The starting design is an 82-residue helical minibinder that lays its second helix along a largely hydrophobic helical surface of the chaperone modulator CbpM, from an unclassified Bradyrhizobium. All structures and binding effects here are computed rather than measured.

Target: MEINEFLIHARLDREHLQSWVEAGWLAPSSEGEEWLFAEIDVARAQLIRDLKSDMGVNDEGIAIILDLLDQLYGVRGTLRDIASAIAAQDEPVRRRVLAQIRGAPLKAWSRESMDSERRV

Starting binder: SEEEELKKVFGEKGLELLLDLVQFFYNALFLVSDDEFKLSRKQKIEILSKGIKKRREFKKENGPKAKAPNVFIDAIIAFASS

Co-folded model of the target and the binder:
Amino acid sequence: MEINEFLIHARLDREHLQSWVEAGWLAPSSEGEEWLFAEIDVARAQLIRDLKSDMGVNDEGIAIILDLLDQLYGVRGTLRDIASAIAAQDEPVRRRVLAQIRGAPLKAWSRESMDSERRV
Amino acid sequence: SEEEELKKVFGEKGLELLLDLVQFFYNALFLVSDDEFKLSRKQKIEILSKGIKKRREFKKENGPKAKAPNVFIDAIIAFASS
Repeated sequence: MEINEFLIHARLDREHLQSWVEAGWLAPSSEGEEWLFAEIDVARAQLIRDLKSDMGVNDEGIAIILDLLDQLYGVRGTLRDIASAIAAQDEPVRRRVLAQIRGAPLKAWSRESMDSERRV
Repeated sequence: SEEEELKKVFGEKGLELLLDLVQFFYNALFLVSDDEFKLSRKQKIEILSKGIKKRREFKKENGPKAKAPNVFIDAIIAFASS
């Protein structure tokens, strides 16, 4: 969706949208010089509003929460891939891989494109 | 207290959300369920406080707009290794 439609759905003005994109809280895709928004961008903007308005989170807190949610979705994706690869292996290999994974720290991941709010 | 300082950043409701996210993050990193291991409230507060402190130090040295590293993953791993 284009910017004007997005602003209506997200209940956001252009100044706040510009500020949130510059802060990295929103990351719409680009076609030429125009931003394009998906449903996930609307959901993310609604989450930011809820954090500010309903929960009283300050700007530092919002950045931290969004970073944690992005990292969490990256970790979940990695764990899902690892679990599938392990399930495809024979028992001795499966045991060896699990032992190595338990000892390896995970690193930061790219931002997820999905809704970052935890609902489940 | 550490908890009161966190409430200034996240608000009362926001802190409760974040404590749940810390537990979920720990479970995802170490492939455990809540039934197998559960962090205490004090442990979650300690992890958050360490992560925020490191993030603020990074911003102080590099400027408020510098992209901070993922210090919360490091804080969880350090706790799990102690």

Binder Leu18, Leu21, Phe24 and Phe25 cover the target from Leu68 to Arg76. Binder Phe10, Ile52 and Phe72 gather around target Ile64, while binder Arg55 and Arg56 form salt bridges with target Asp67 and Glu60. Each variant is built on the current lead, initially this design, and ranked against it.

The first variant combines V9L and F10S. In the binder's first helix, Val9 shares a backbone hydrogen bond with target Asn58, and Phe10 rests on target Gly61, Ile64 and Ile65. On this prediction, the pair would make binding weaker. No reliable pose emerges, though serine plausibly leaves a hydrophobic patch uncovered.

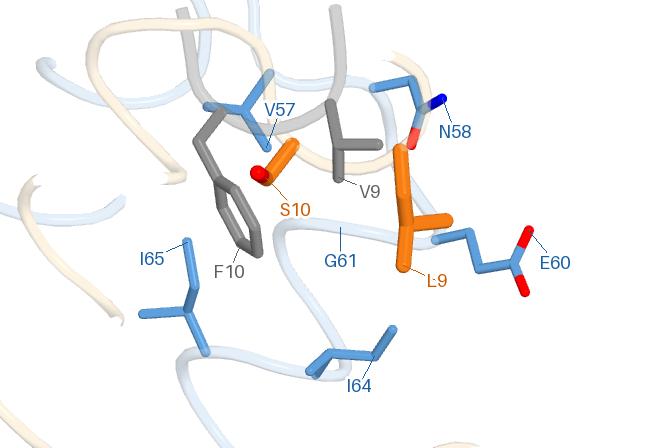
V9L and F10S near target Asn58, Gly61 and Ile64, with old side chains gray, new ones orange and target residues blue. Only one of the repeated predictions is pictured each time, with dashes for its possible hydrogen bonds; the description keeps to bonds found in a majority of the models.

F10W replaces that same ring, together with L31Y in a binder loop that touches target Leu79. Predicted binding strength seems lower than for the current lead. The binder's placement is uncertain; either larger side chain might crowd the interface.

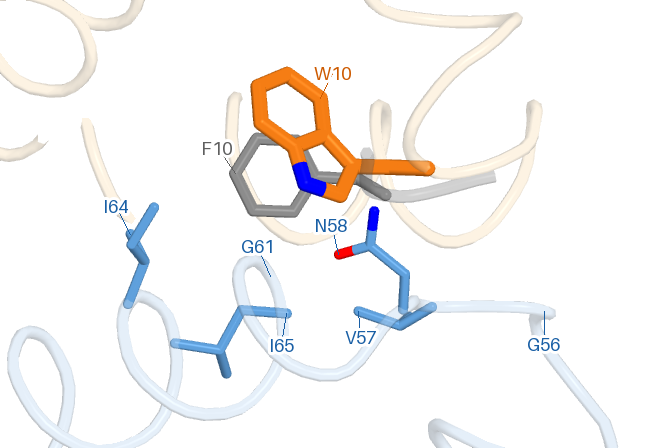
F10W, laid onto the earlier pose, near target Gly61, Ile64 and Ile65.

V9N comes with L18Y, where the binder's leucine lies against target Leu68. Together they are expected to lower affinity sharply. Without a dependable pose, I can only suspect that tyrosine is too bulky or polar for this central site.

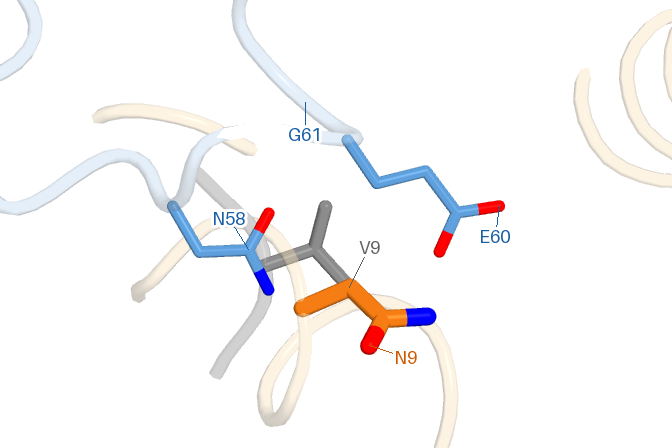
V9N beside target Asn58, Glu60 and Gly61.

F10Y and F72I change both binder rings at target Ile64, the latter of which also reaches target Leu68. The predicted outcome is a decline in binding. The complex is too uncertain to show which replacement is responsible.

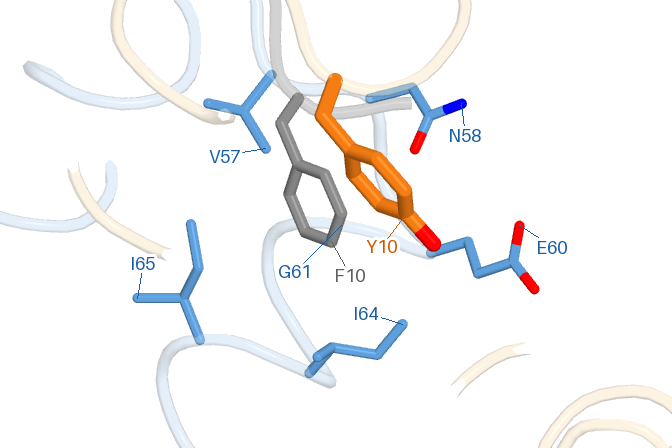
F10Y, laid onto the earlier pose, near target Gly61 and Ile64.

F30R alters a second-helix residue with no consistent target contact. This variant is modelled as a weaker binder. It has no convincing pose, and the contacts offer no explanation.

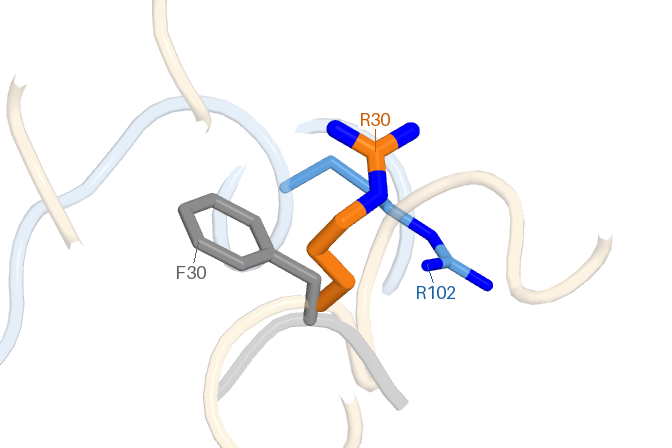
F30R, laid onto the earlier pose, near target Arg102.

F30Y puts tyrosine at the same position. On this prediction, binding would be about the same, so the starting design remains the current lead. Binder Tyr30 reaches target Pro105 and binder Leu18 adds target Ile65, but binder Phe25 and Leu31 release target Val75 and Leu79, perhaps an even trade.

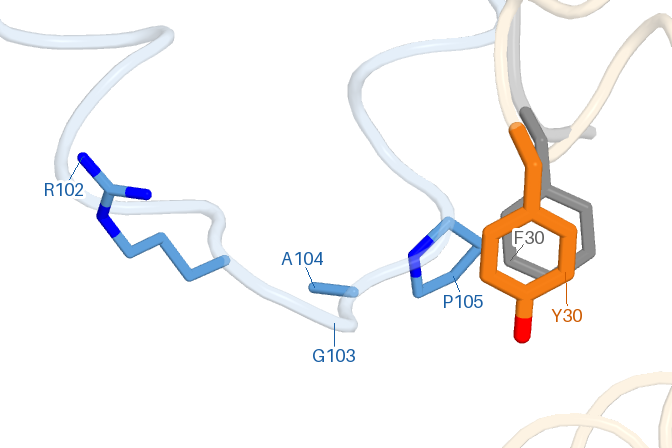
F30Y beside target Arg102 through Pro105.

Next come F24E and R56K. Binder Phe24 lies against target Leu72 and Arg76, while binder Arg56 pairs with target Glu60. Computed binding strength seems higher, and both replacements are carried forward. The pose shifts: binder Glu24 forms a salt bridge with target Arg76, binder Lys56 has no regular partner, and the backbone of binder Ala68 hydrogen-bonds to target Gln71. A carboxylate facing arginine is a likely source of the gain, although F24E is not tested alone.

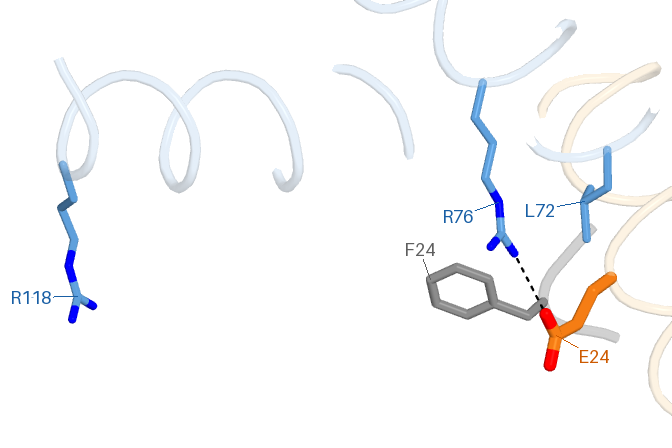
F24E with target Leu72 and Arg76.

R55M replaces the binder arginine that now touches target Ala63 and Ile64 and pairs with target Asp67. It is expected to lower affinity. The methionine still meets target Ile64 and Asp67, but has no charge to offer. The binder moves, and its Lys56 and Lys59 pair with target Glu60 and Asp67, apparently without making up for the lost bridge.

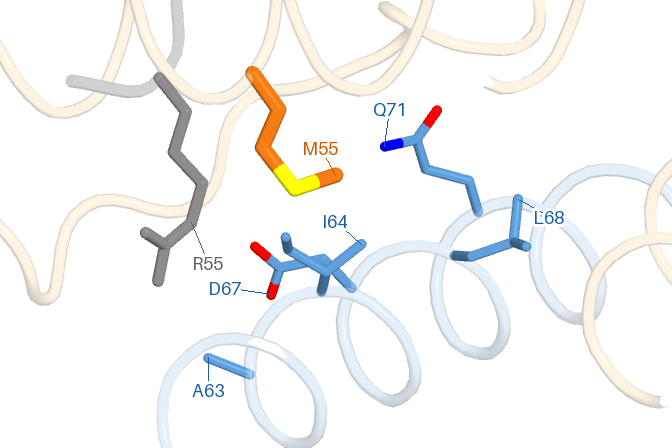
R55M with target Ala63, Ile64 and Asp67.

L29V and K65N change binder residues that only graze target Val75 and Glu22, respectively. The computed outcome is essentially no change in binding, and neither is kept. Valine retains its light touch and asparagine makes no lasting contact, suggesting that the lysine contributes little.

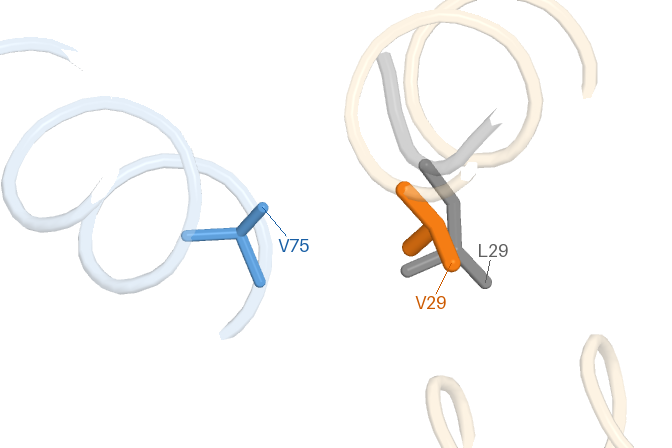
L29V beside target Val75.

F25Y adds a hydroxyl to the binder ring lying among target Leu68, Gln71, Leu72 and Val75. The variant is predicted to be a weaker binder. Tyrosine hydrogen-bonds to target Gln71 and the backbone of target Leu72 but leaves target Val75, and binder Phe72 stops packing against target Gln71. The new bonds may not repay the cost of taking a hydroxyl out of water.

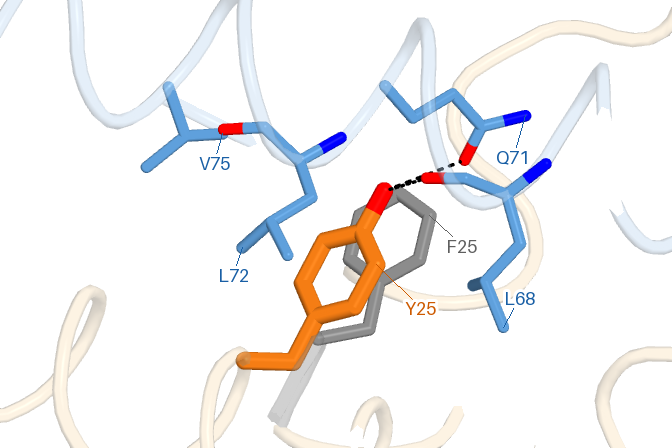
F25Y among target Leu68, Gln71, Leu72 and Val75.

V9H is paired with D35W. Binder Val9 currently touches target Glu60 besides bonding to target Asn58, while binder Asp35 sits in a loop with no stable target contact. On this prediction, binding would hardly differ, and the current lead stays. Histidine keeps the backbone bond and adds another hydrogen bond to target Asn58; tryptophan finds no partner. Competition from water may make the added bond worth little.

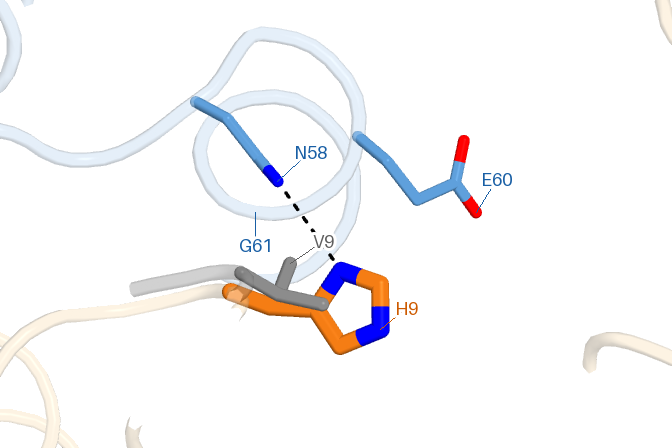
V9H near target Asn58 and Glu60.

V9I and F25L revisit the binder's valine at target Asn58 and its ring over target Leu68 through Val75. Predicted binding strength seems far higher, and this becomes the current lead. Binder Ile9 only brushes target Asn58 and Gly61, while binder Leu25 sits on target Leu72 and Val75. Target Gln71 loses its bond to binder Ala68 but gains packing and a backbone hydrogen bond from binder Ile73. The smaller leucine may let the fourth helix settle closer, though the two replacements cannot be separated.

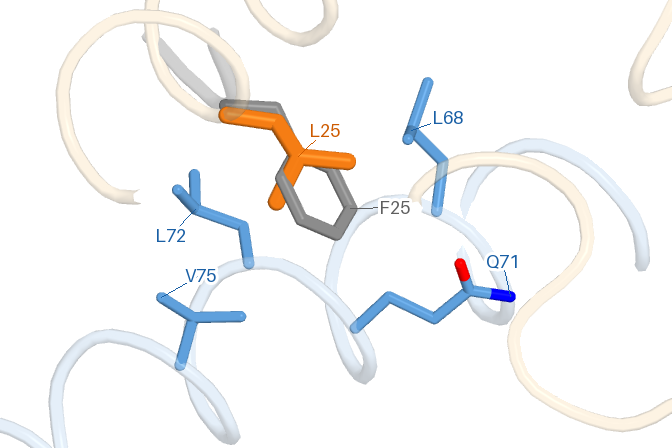
F25L among target Leu68, Gln71, Leu72 and Val75.

L25I changes that new leucine, and F72D changes the binder residue that now covers target Ile64, Leu68 and Gln71 and bonds to the glutamine through its backbone. The pair is expected to lower affinity greatly. Binder Ile25 still meets target Leu68 and Leu72, but binder Asp72 holds no contact. Putting a charge where a ring covered hydrophobic surface is probably the larger problem.

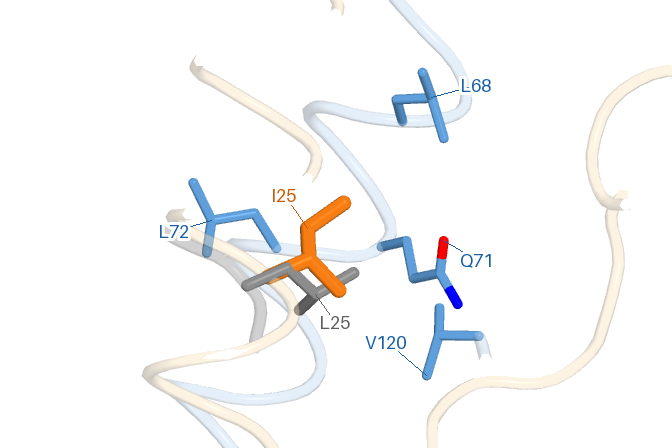
L25I near target Leu68, Gln71 and Leu72, with the old binder laid onto the new pose.

A single replacement, F10I, is made where the binder's ring now rests on target Gly61 and Ile64. The modelled outcome is an improvement in binding, and it is kept. Isoleucine lies against target Glu60 and Gly61, and the pose shifts. Binder Leu18, Leu21 and Leu25 gain target Ile64, Leu69 and Leu68, respectively, while binder Lys13 and Leu25 lose their packing against target Met55 and Val75. A compact side chain here seems to let the second helix seat better.

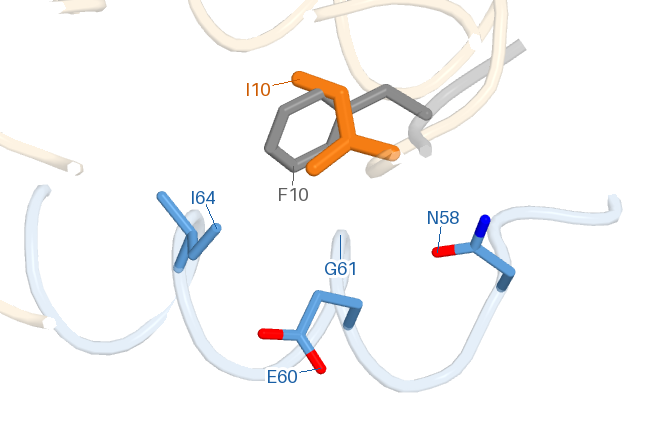
F10I near target Glu60, Gly61 and Ile64, with the old binder laid onto the new pose.

I10H replaces that isoleucine, alongside F72S at the binder ring spanning target Ile64, Leu68 and Gln71. This variant is predicted to be a far weaker binder. Histidine keeps the isoleucine's partners, but in a shifted pose serine merely skims target Thr78. Binder Leu18 and Leu25 leave target Leu68, and binder Ile73 loses its bond to target Gln71. Again I suspect the missing ring, without being able to clear the histidine.

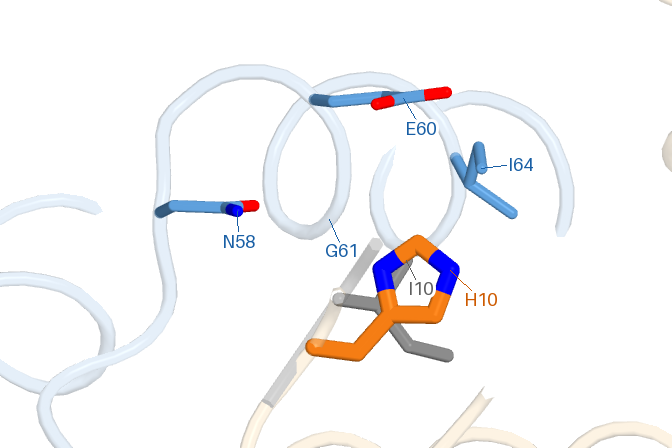
I10H near target Glu60 and Gly61, with the old binder laid onto the new pose.

K56R restores arginine where the binder's lysine has no regular partner. It is expected to leave affinity intact, so lysine stays. Arginine finds no partner either, which supports F24E as the useful half of the earlier pair.

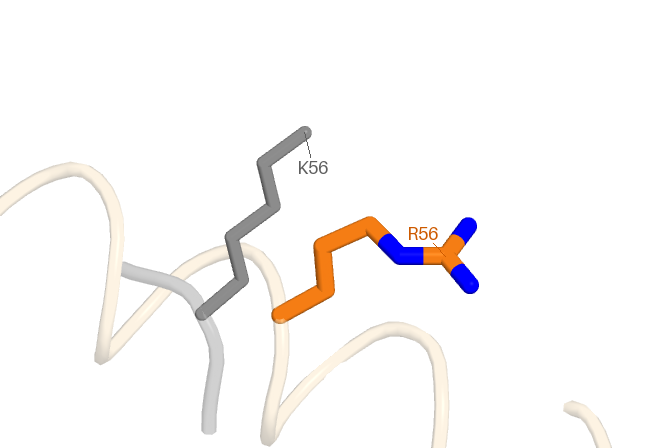
K56R, with no target residue close enough to be drawn.

L17I and L31G change two binder leucines, the first touching target Met55 and Ile65, the second target Leu79 and Trp109. The predicted outcome is no real change in binding, and neither is retained. Isoleucine keeps its predecessor's partners, glycine loses them, and binder Lys13 regains packing against target Met55. The loop contact therefore looks dispensable.

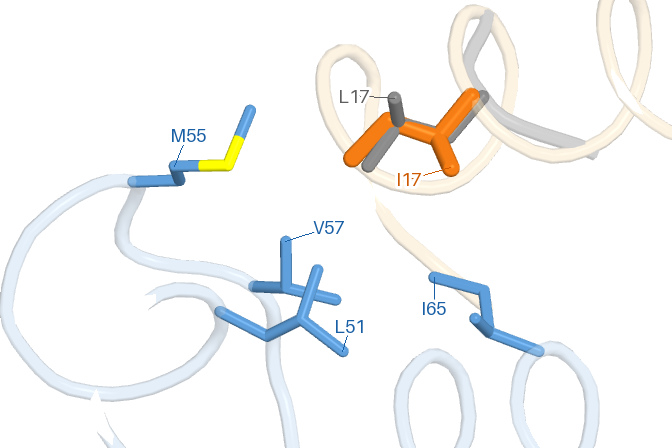
L17I among target Leu51, Met55, Val57 and Ile65.

L18V and L21I alter the middle of the interface, where binder Leu18 covers target Ile64, Ile65 and Leu68, and binder Leu21 covers target Leu68 and Leu69. They are expected to leave affinity about level and are not carried forward. Both positions keep their partners, and binder Ile21 adds target Ile65. Binder Val22 takes over target Leu68 from binder Leu25, while binder Arg55 and Phe72 release target Ile64. This surface seems to accept several aliphatic shapes.

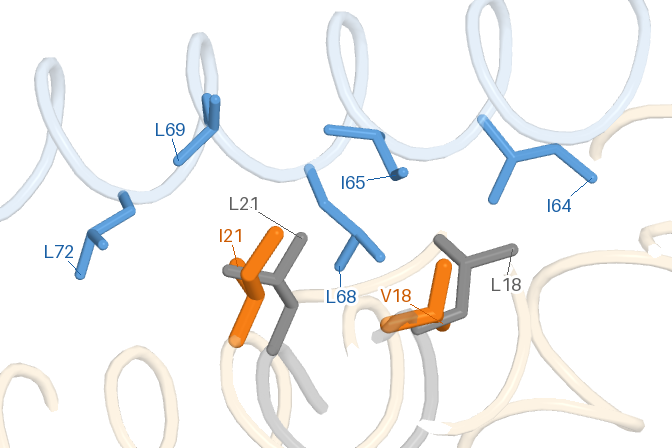
L18V and L21I against target Ile64, Ile65, Leu68 and Leu69.

The best-ranked design carries V9I, F10I, F24E, F25L and R56K. Its interface is confidently modelled, and its predicted binding is far stronger than that of the start.

Final binder: SEEEELKKIIGEKGLELLLDLVQELYNALFLVSDDEFKLSRKQKIEILSKGIKKRKEFKKENGPKAKAPNVFIDAIIAFASS

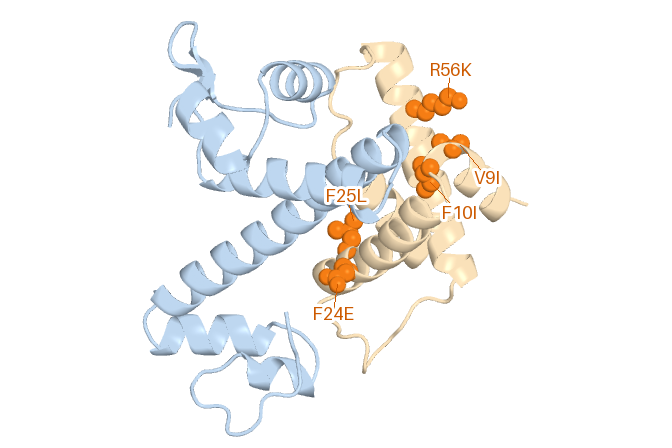
The whole final complex, with the target pale blue, the binder pale orange and side chains that differ from the start as orange spheres.

The predictions favor an aliphatic binder face, at positions 17, 18, 21 and 25, against the target's stripe of Ile64, Ile65, Leu68, Leu69 and Leu72. Leucine serves throughout, and similar side chains are tolerated at the first three. They also favor a compact isoleucine at binder position 10 over target Gly61, and phenylalanine at binder position 72, with its backbone and that of binder Ile73 holding target Gln71. Complementary charges flank this core: binder Glu24 for target Arg76, and binder Arg55 for target Asp67.

Binder positions 29, 31, 35, 56 and 65 each tolerate at least one alternative. The clearest things to avoid in the binder are tyrosine at 25, methionine at 55 and arginine at 30. On the less direct evidence of paired replacements, the predictions also disfavor polar or oversized residues at 10, tyrosine at 18 and, especially, a small polar or charged residue in place of binder Phe72.